The target was Rod shape-determining protein RodA, from Pseudomonadota.

Target sequence: MSYVAEIFGLQTPTLKLLTLFIVFFGLYGCSQEKQPGLFFKNVKDGDVLSSPINLEFGVEGFELAPSGSIGERVGHHHLLVNCDSIMNGLVIPRDVNHIHFGNGETKGTIELEAGSYLLALQFADGTHRSFGEKMSESTEITVK

Starting minibinder: QKILVLPELFSKGGEITIKEFVDYFEENEPDFLEKIKDKIAKQNSEYISNEIIDLYIEYLKSQ

This is the structural model for those sequences.
Amino acid sequence: MSYVAEIFGLQTPTLKLLTLFIVFFGLYGCSQEKQPGLFFKNVKDGDVLSSPINLEFGVEGFELAPSGSIGERVGHHHLLVNCDSIMNGLVIPRDVNHIHFGNGETKGTIELEAGSYLLALQFADGTHRSFGEKMSESTEITVK
Amino acid sequence: QKILVLPELFSKGGEITIKEFVDYFEENEPDFLEKIKDKIAKQNSEYISNEIIDLYIEYLKSQ
């Protein structure tokens, strides 16, 4: 009797405590706070790609809307090629290295020659003023 | 939240010329243009400044 109780006695109370800890830690992990930010959905650092390159963009904490839309944390995507983030409040240039997705697009296709590139997403308001580094995300890629 | 939608002119952002801006507001909102005429006169660029854009956004909010 005591030998069986000794073998399994620790498991029953320890298992309940372990299950409670797992559920408790699981709840904290599952309810991880969303931070404002941008991300590429389908590209990561060190990826080797071929043109045409299909990019998909994600955003958290800000509302996606077309250019011309003004509101709290409201903006749209820009793709920067070999450019770092644009300082908060500065207007994003319009050129071959600063591509505006002014209809609120979440996808884009680009053509790049073979080489190494820094790709960056930059969020900007309805007048194309950057939300700065905290609403920017970059990745390094190689085009073959 | 309430989202303001700016006129199509503002799709150009920092590439809006003073001439385009004045022509648009003379036709469409001359009272606003009159309120900011001194700031327009002090622009030292071919293009309107962020200050002017913000004045219009604040004007819309006050309506």

Every structure and outcome here was computed rather than measured, so any statement about binding is a prediction from a modeled interface.

## Round 1: F10H and S11P

We began in a binder loop, with F10H and S11P. Phe10 had grazed the target's Gly126, Thr127 and His128, while Ser11's backbone hydrogen-bonded to target Arg94 and His128.

The variant ranked far lower than the start and could not be placed reliably. Proline restricts the backbone and has no amide hydrogen to donate, which may have disrupted the loop, though the histidine could also be responsible.

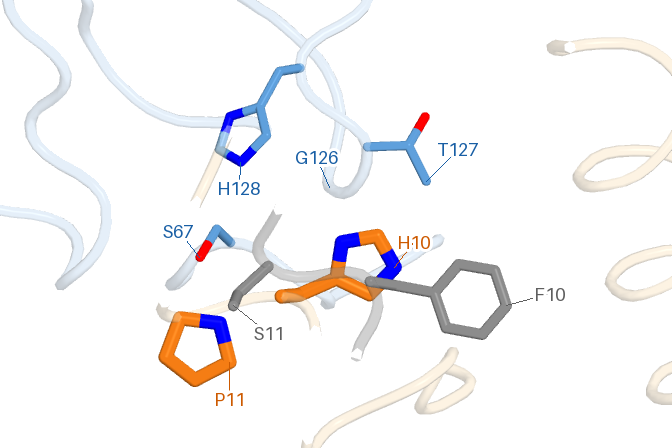
F10H and S11P laid onto the earlier pose near Ser67, Gly126, Thr127 and His128, with old side chains gray, new ones orange and target residues blue. Only one of the repeated predictions is pictured each time, with dashes for its possible hydrogen bonds; a bond that most other predictions lack is treated as absent in the text.

## Round 2: L4I and E15R

Next came L4I and E15R, both in loop positions. Leu4 had paired backbone to backbone with the target's Ile70, and Glu15 had formed a salt bridge with target Arg94.

This design came out far ahead in the prediction and became the current lead. Ile4 kept the pairing, and Arg15 gave up the bridge to rest against Val91. The binder's Phe10, Ser11 and Lys12 gained backbone hydrogen bonds to His128, Ser67 and Arg94 respectively, although Ser11 let go of His128. Perhaps the loop settled better, or branched isoleucine steadied an extended backbone. We cannot divide the credit.

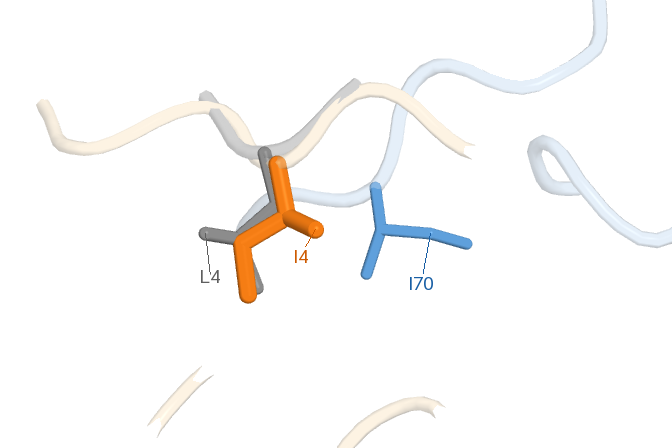
L4I beside target Ile70.

## Round 3: F10Q and D54H

F10Q replaced a ring lying against the target's Thr127, at a position whose backbone bonded to His128. D54H, in the binder's third helix, replaced the salt-bridge partner of target Arg129.

The pair scored far below the current lead, and no dependable pose emerged. Histidine is mostly neutral and a poor match for arginine, so lost charge pairing, lost ring packing or both may explain it.

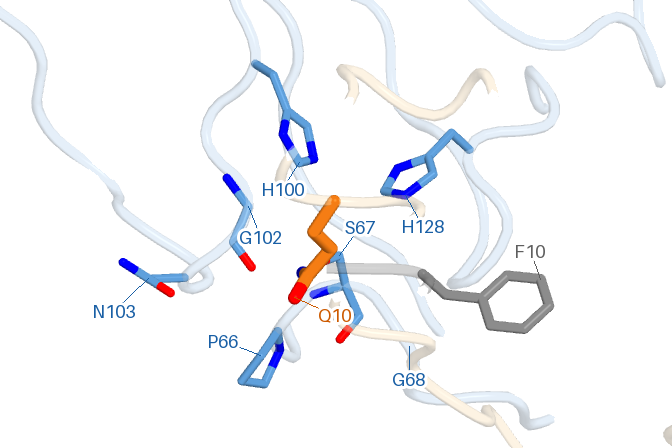
F10Q laid onto the earlier pose near target Ser67, Gly68, His100 and His128.

## Round 4: L6R and F10L

L6R changed a loop leucine that paired with the backbone of target Gly68 and nestled against Gly68 and Ile70. F10L changed the ring beside Thr127.

Together they were computed to be highly unfavorable. Leu10 preserved the old contacts, but Arg6 found no lasting partner. The binder's backbone pairing slipped, with Ile3 taking Ile70 and Val5 taking Gly68. A charged side chain probably suited this nonpolar spot poorly.

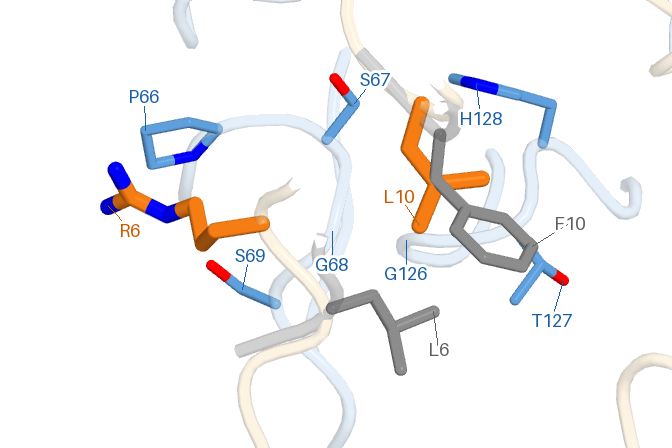
F10L and L6R near target Gly68, Ser69, Thr127 and His128.

## Round 5: Q1N and D54N

Q1N shortened the binder's first residue, which lay against the target's Glu72. D54N neutralized the aspartate bridging to target Arg129.

The design ranked far lower. Asn1 stayed on Glu72 and bonded to its backbone, while Asn54 held Arg129 through a hydrogen bond alone. The binder's residues 10 to 12 also lost the bonds gained in round 2. Losing the charge pair was a plausible cause, though it was not isolated.

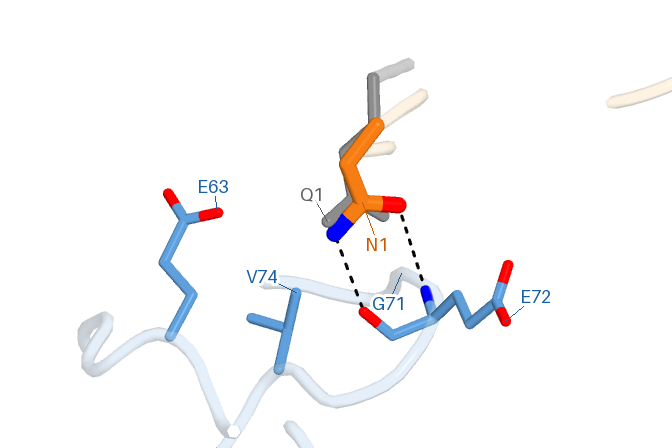
Q1N among target Glu63, Gly71, Glu72 and Val74.

## Round 6: R15F and N50D

Here the edits were R15F and N50D. Arg15 had leaned on the target's Val91, and Asn50, in the third helix, had bonded to the backbone of target Gly89 and touched Arg129.

In the prediction, this variant fell far behind. Phe15 still met Val91, but Asp50 hardly reached either partner, and the loop bonds from round 2 disappeared again. The ring may have unsettled that loop, or this combination may have positioned the aspartate badly.

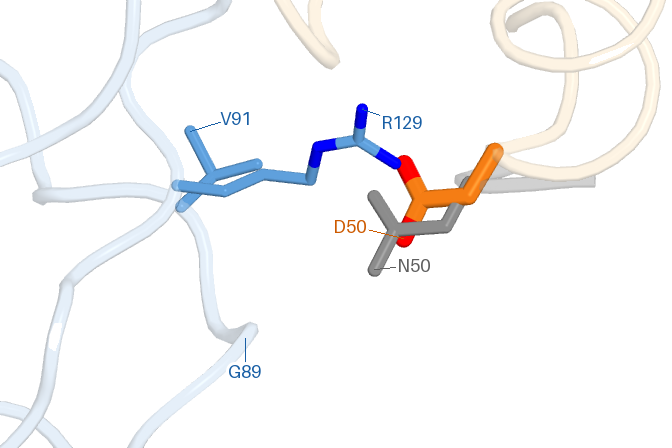
N50D near target Gly89, Val91 and Arg129.

## Round 7: S11Q and L60K

S11Q lengthened a loop residue whose backbone bonded to the target's Ser67. L60K replaced a third-helix leucine with no persistent target contact.

The result scored above the current lead and took its place, carrying both edits forward. Gln11 kept the bond and also packed against Ser67, while Lys60 stayed clear of the target and the binder's Asn50 left Arg129. Glutamine's longer reach may have helped, although lysine could have acted indirectly.

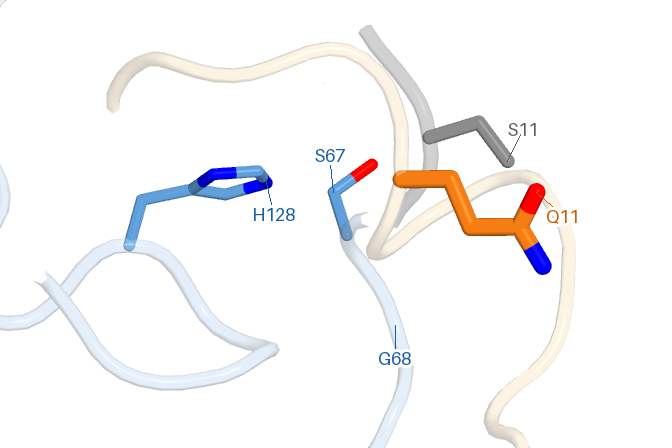
S11Q near target Ser67, Gly68 and His128.

## Round 8: I3M and D54F

I3M altered the loop residue resting on the target's Ser69 and Val74, and D54F put a ring where the Arg129 salt bridge had been.

This combination ranked far lower, with no trustworthy placement on the target. Phenylalanine offers bulk without negative charge, making it a likely culprit, but methionine may have contributed.

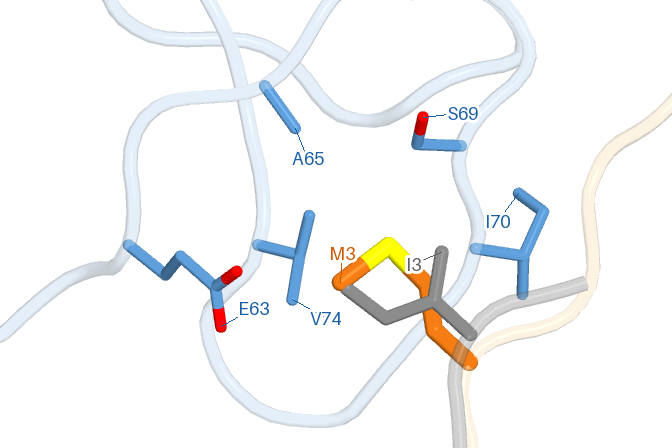
I3M near target Glu63, Ala65, Ser69 and Val74.

## Round 9: I4A and L6T

I4A and L6T shrank two binder residues that paired with the target's backbone, Ile4 at Ile70 and Leu6 at Gly68. Leu6 had also packed against both.

They came out far behind in the prediction, and the pose moved. Ala4 only brushed Gly68, Thr6 had no stable contact, and the binder's Lys2 bridged to Glu63 as Gln1 lost contacts. Even backbone pairing seemed to need substantial nonpolar side chains to hold it in place.

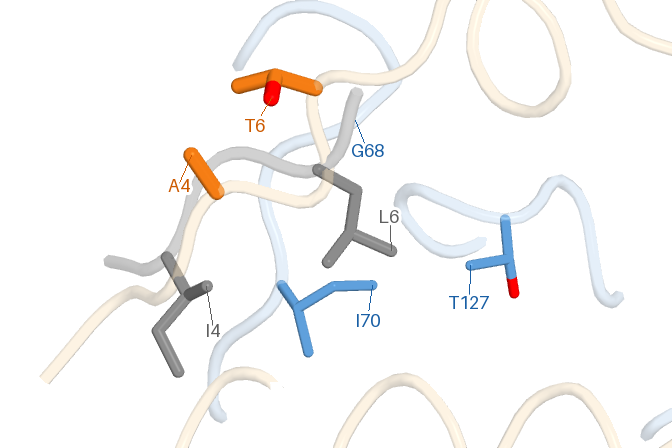
L6T and I4A near target Gly68, Ile70 and Thr127.

## Round 10: I3M and I4L

Now I3M accompanied I4L. Ile3 had sat on the target's Ser69 and Val74, and Ile4 had paired with its Ile70.

The variant scored below the current lead. Met3 reached Glu63, Ala65 and Val74, and Leu4 kept the pairing and added packing on Ile70, but the binder's Gln1 lost its bond to Glu63. Isoleucine branches close to the backbone and may have held this stretch extended better than either replacement.

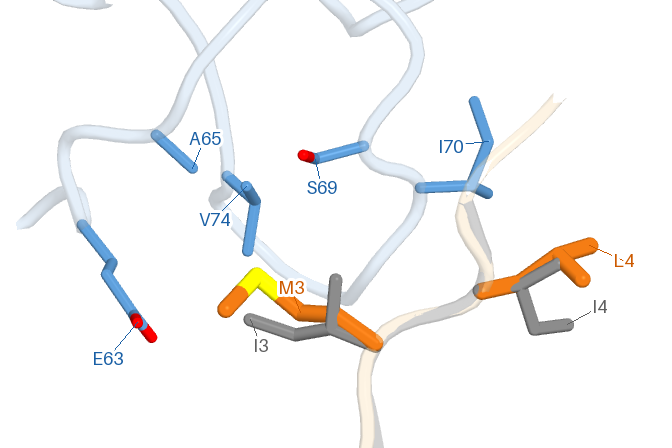
I3M and I4L near target Glu63, Ala65, Ser69, Ile70 and Val74.

## Round 11: G13T and I53Y

G13T added a side chain where the binder's loop backbone bonded to target His128. I53Y enlarged a third-helix residue lying against target Thr127 and Arg129.

The design ranked about level, so the current lead stayed. Thr13 met Arg94 and His100, and Tyr53 added Val91 to the old partners. The binder's Gln11 and Lys12 took over bonding to His128, while Lys12 released Arg94. Gains and losses may have canceled.

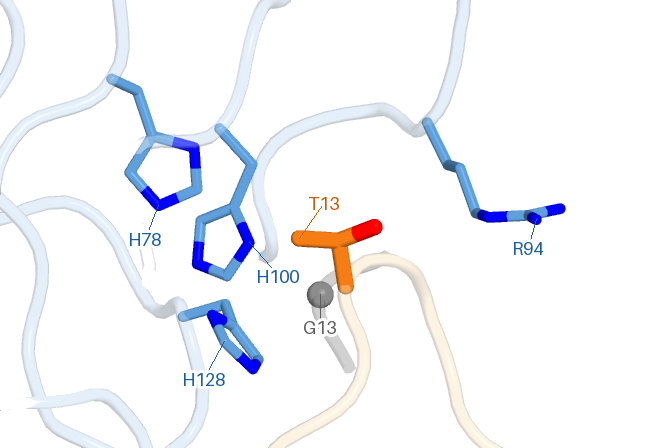
G13T near target His78, Arg94, His100 and His128.

## Round 12: R15Q and I36V

R15Q removed the charge from the residue on target Val91. I36V trimmed a second-helix residue with no regular target contact.

The prediction was essentially unchanged, and neither edit was kept. Gln15 still lay on Val91, and Val36 remained off the interface. Position 15 apparently did not need a positive charge.

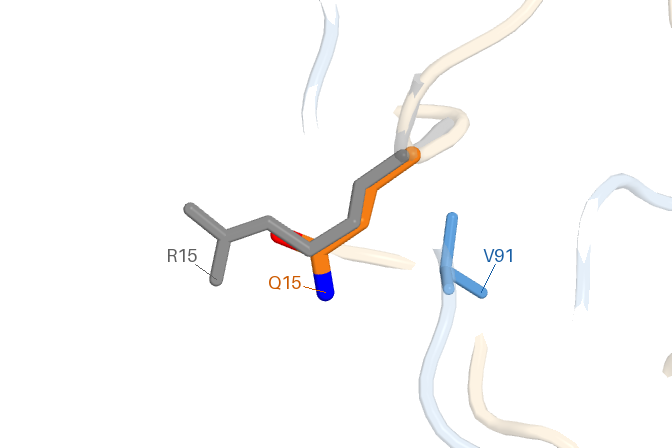
R15Q beside target Val91.

## Round 13: Q1E and D54E

Q1E changed a glutamine that bonded to the target's Glu63 and the backbone of Glu72, while touching Gly71 and Glu72. D54E lengthened the acid paired with Arg129.

These edits were computed to be unfavorable. Glu54 retained the salt bridge, but Glu1 only skimmed Glu72. Repulsion from the two target glutamates was a likely reason, though the longer bridge may also have carried a cost.

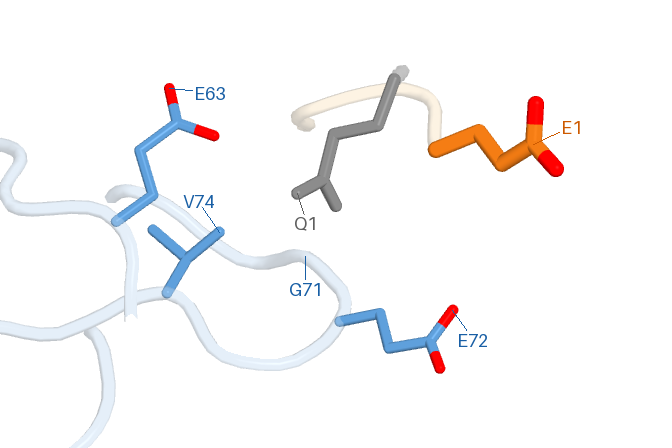
Q1E among target Glu63, Gly71, Glu72 and Val74.

## Round 14: V5L and N50D

V5L extended a loop valine that scarcely met the target's Gly68, and N50D replaced the asparagine bonded to the Gly89 backbone.

This pair scored on a par with the current lead and was not carried forward. Leu5 packed on Gly68, and Asp50 traded Gly89 for a salt bridge with Arg129, perhaps an even exchange. That cast suspicion on R15F in round 6, although the surrounding sequence differed.

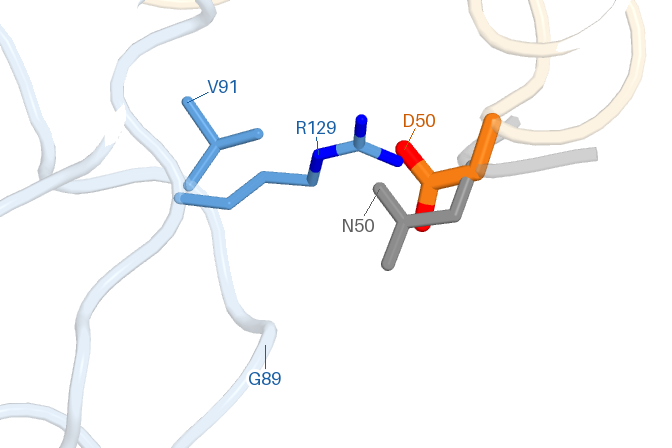
N50D with target Gly89, Val91 and Arg129.

## Round 15: K2I and I53W

K2I replaced a loop lysine in faint contact with the target's Ile70. I53W placed a double ring at the position packed against Thr127 and Arg129.

The variant ranked far lower. Ile2 settled onto Ala65, Ser69 and Val74, the binder's Ile3 paired with Ile70, and Gln1 lost its former hold. Trp53 barely reached the old partners. The nonpolar Ile2 may have pulled the chain out of register, and tryptophan may have been too bulky where tyrosine had fitted.

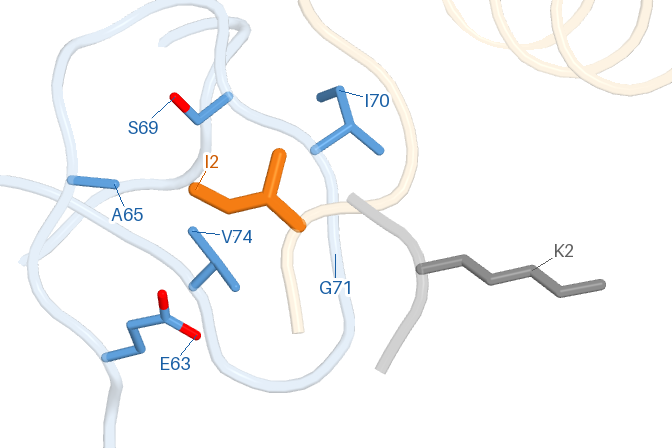
K2I near target Ala65, Ser69, Ile70 and Val74, with the old binder laid onto the new pose.

## Round 16: Q1Y and V5A

Q1Y replaced the glutamine engaging the target's Glu63, Gly71 and Glu72, and V5A shortened the valine grazing Gly68.

The design came out behind in the prediction. Tyr1 made only glancing contact with Glu72, and Ala5 with Gly68. The ring probably could not reproduce glutamine's hydrogen bonds, although the alanine's effect was not separated.

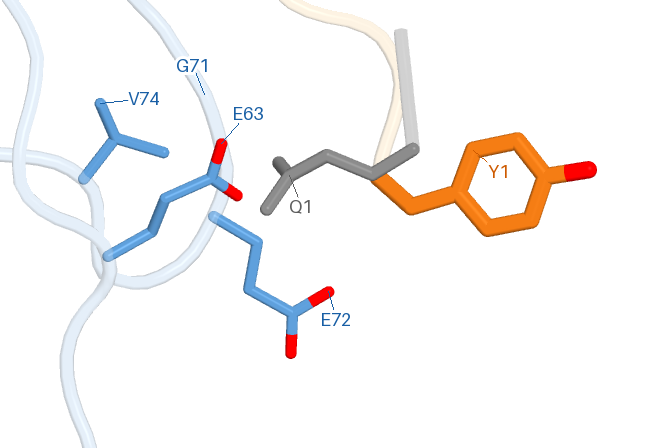
Q1Y among target Glu63, Gly71, Glu72 and Val74.

## What the target wants

The best design came from round 7 and carried L4I, S11Q, E15R and L60K. It ranked far higher than the start, with a confidently predicted interface.

Final sequence: QKIIVLPELFQKGGRITIKEFVDYFEENEPDFLEKIKDKIAKQNSEYISNEIIDLYIEYKKSQ

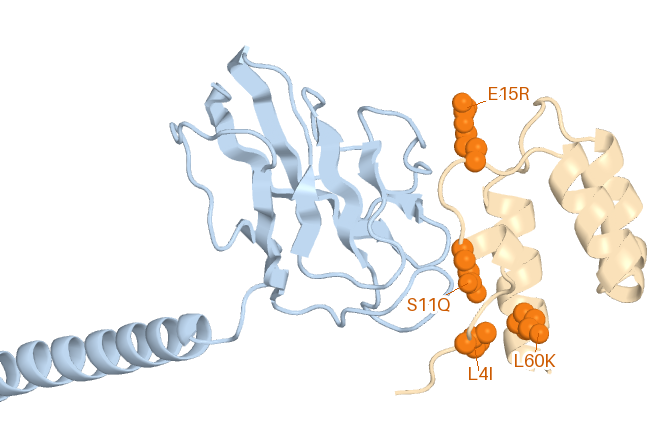
The whole final complex, with the target pale blue, the binder pale orange and side chains differing from the start as orange spheres.

Because edits came in pairs, individual preferences remain inferences. The predictions favored an extended binder segment along the target's Gly68 to Ile70, with Gln1 bonding to Glu63 and Glu72, branched isoleucines at 3 and 4, and nonpolar Leu6. In the binder's following loop, they favored keeping Phe10, placing Gln11 against Ser67, and preserving backbone bonds to Arg94, His100 and His128. Arginine or glutamine served at 15, against Val91.

On the third helix, they favored Asp54 paired with the target's Arg129, isoleucine or tyrosine at 53 against Thr127, and the retained Ile57 against Ile70. Position 50 could accommodate asparagine or aspartate, depending on context.

The predictions argued against removing the negative charge at 54, putting an acid or ring at 1, shrinking 4 and 6, or charging 6. Isoleucine at 2, proline at 11, phenylalanine at 15 and tryptophan at 53 were also suspect. New contacts alone were not enough, especially when the backbone pairing slipped.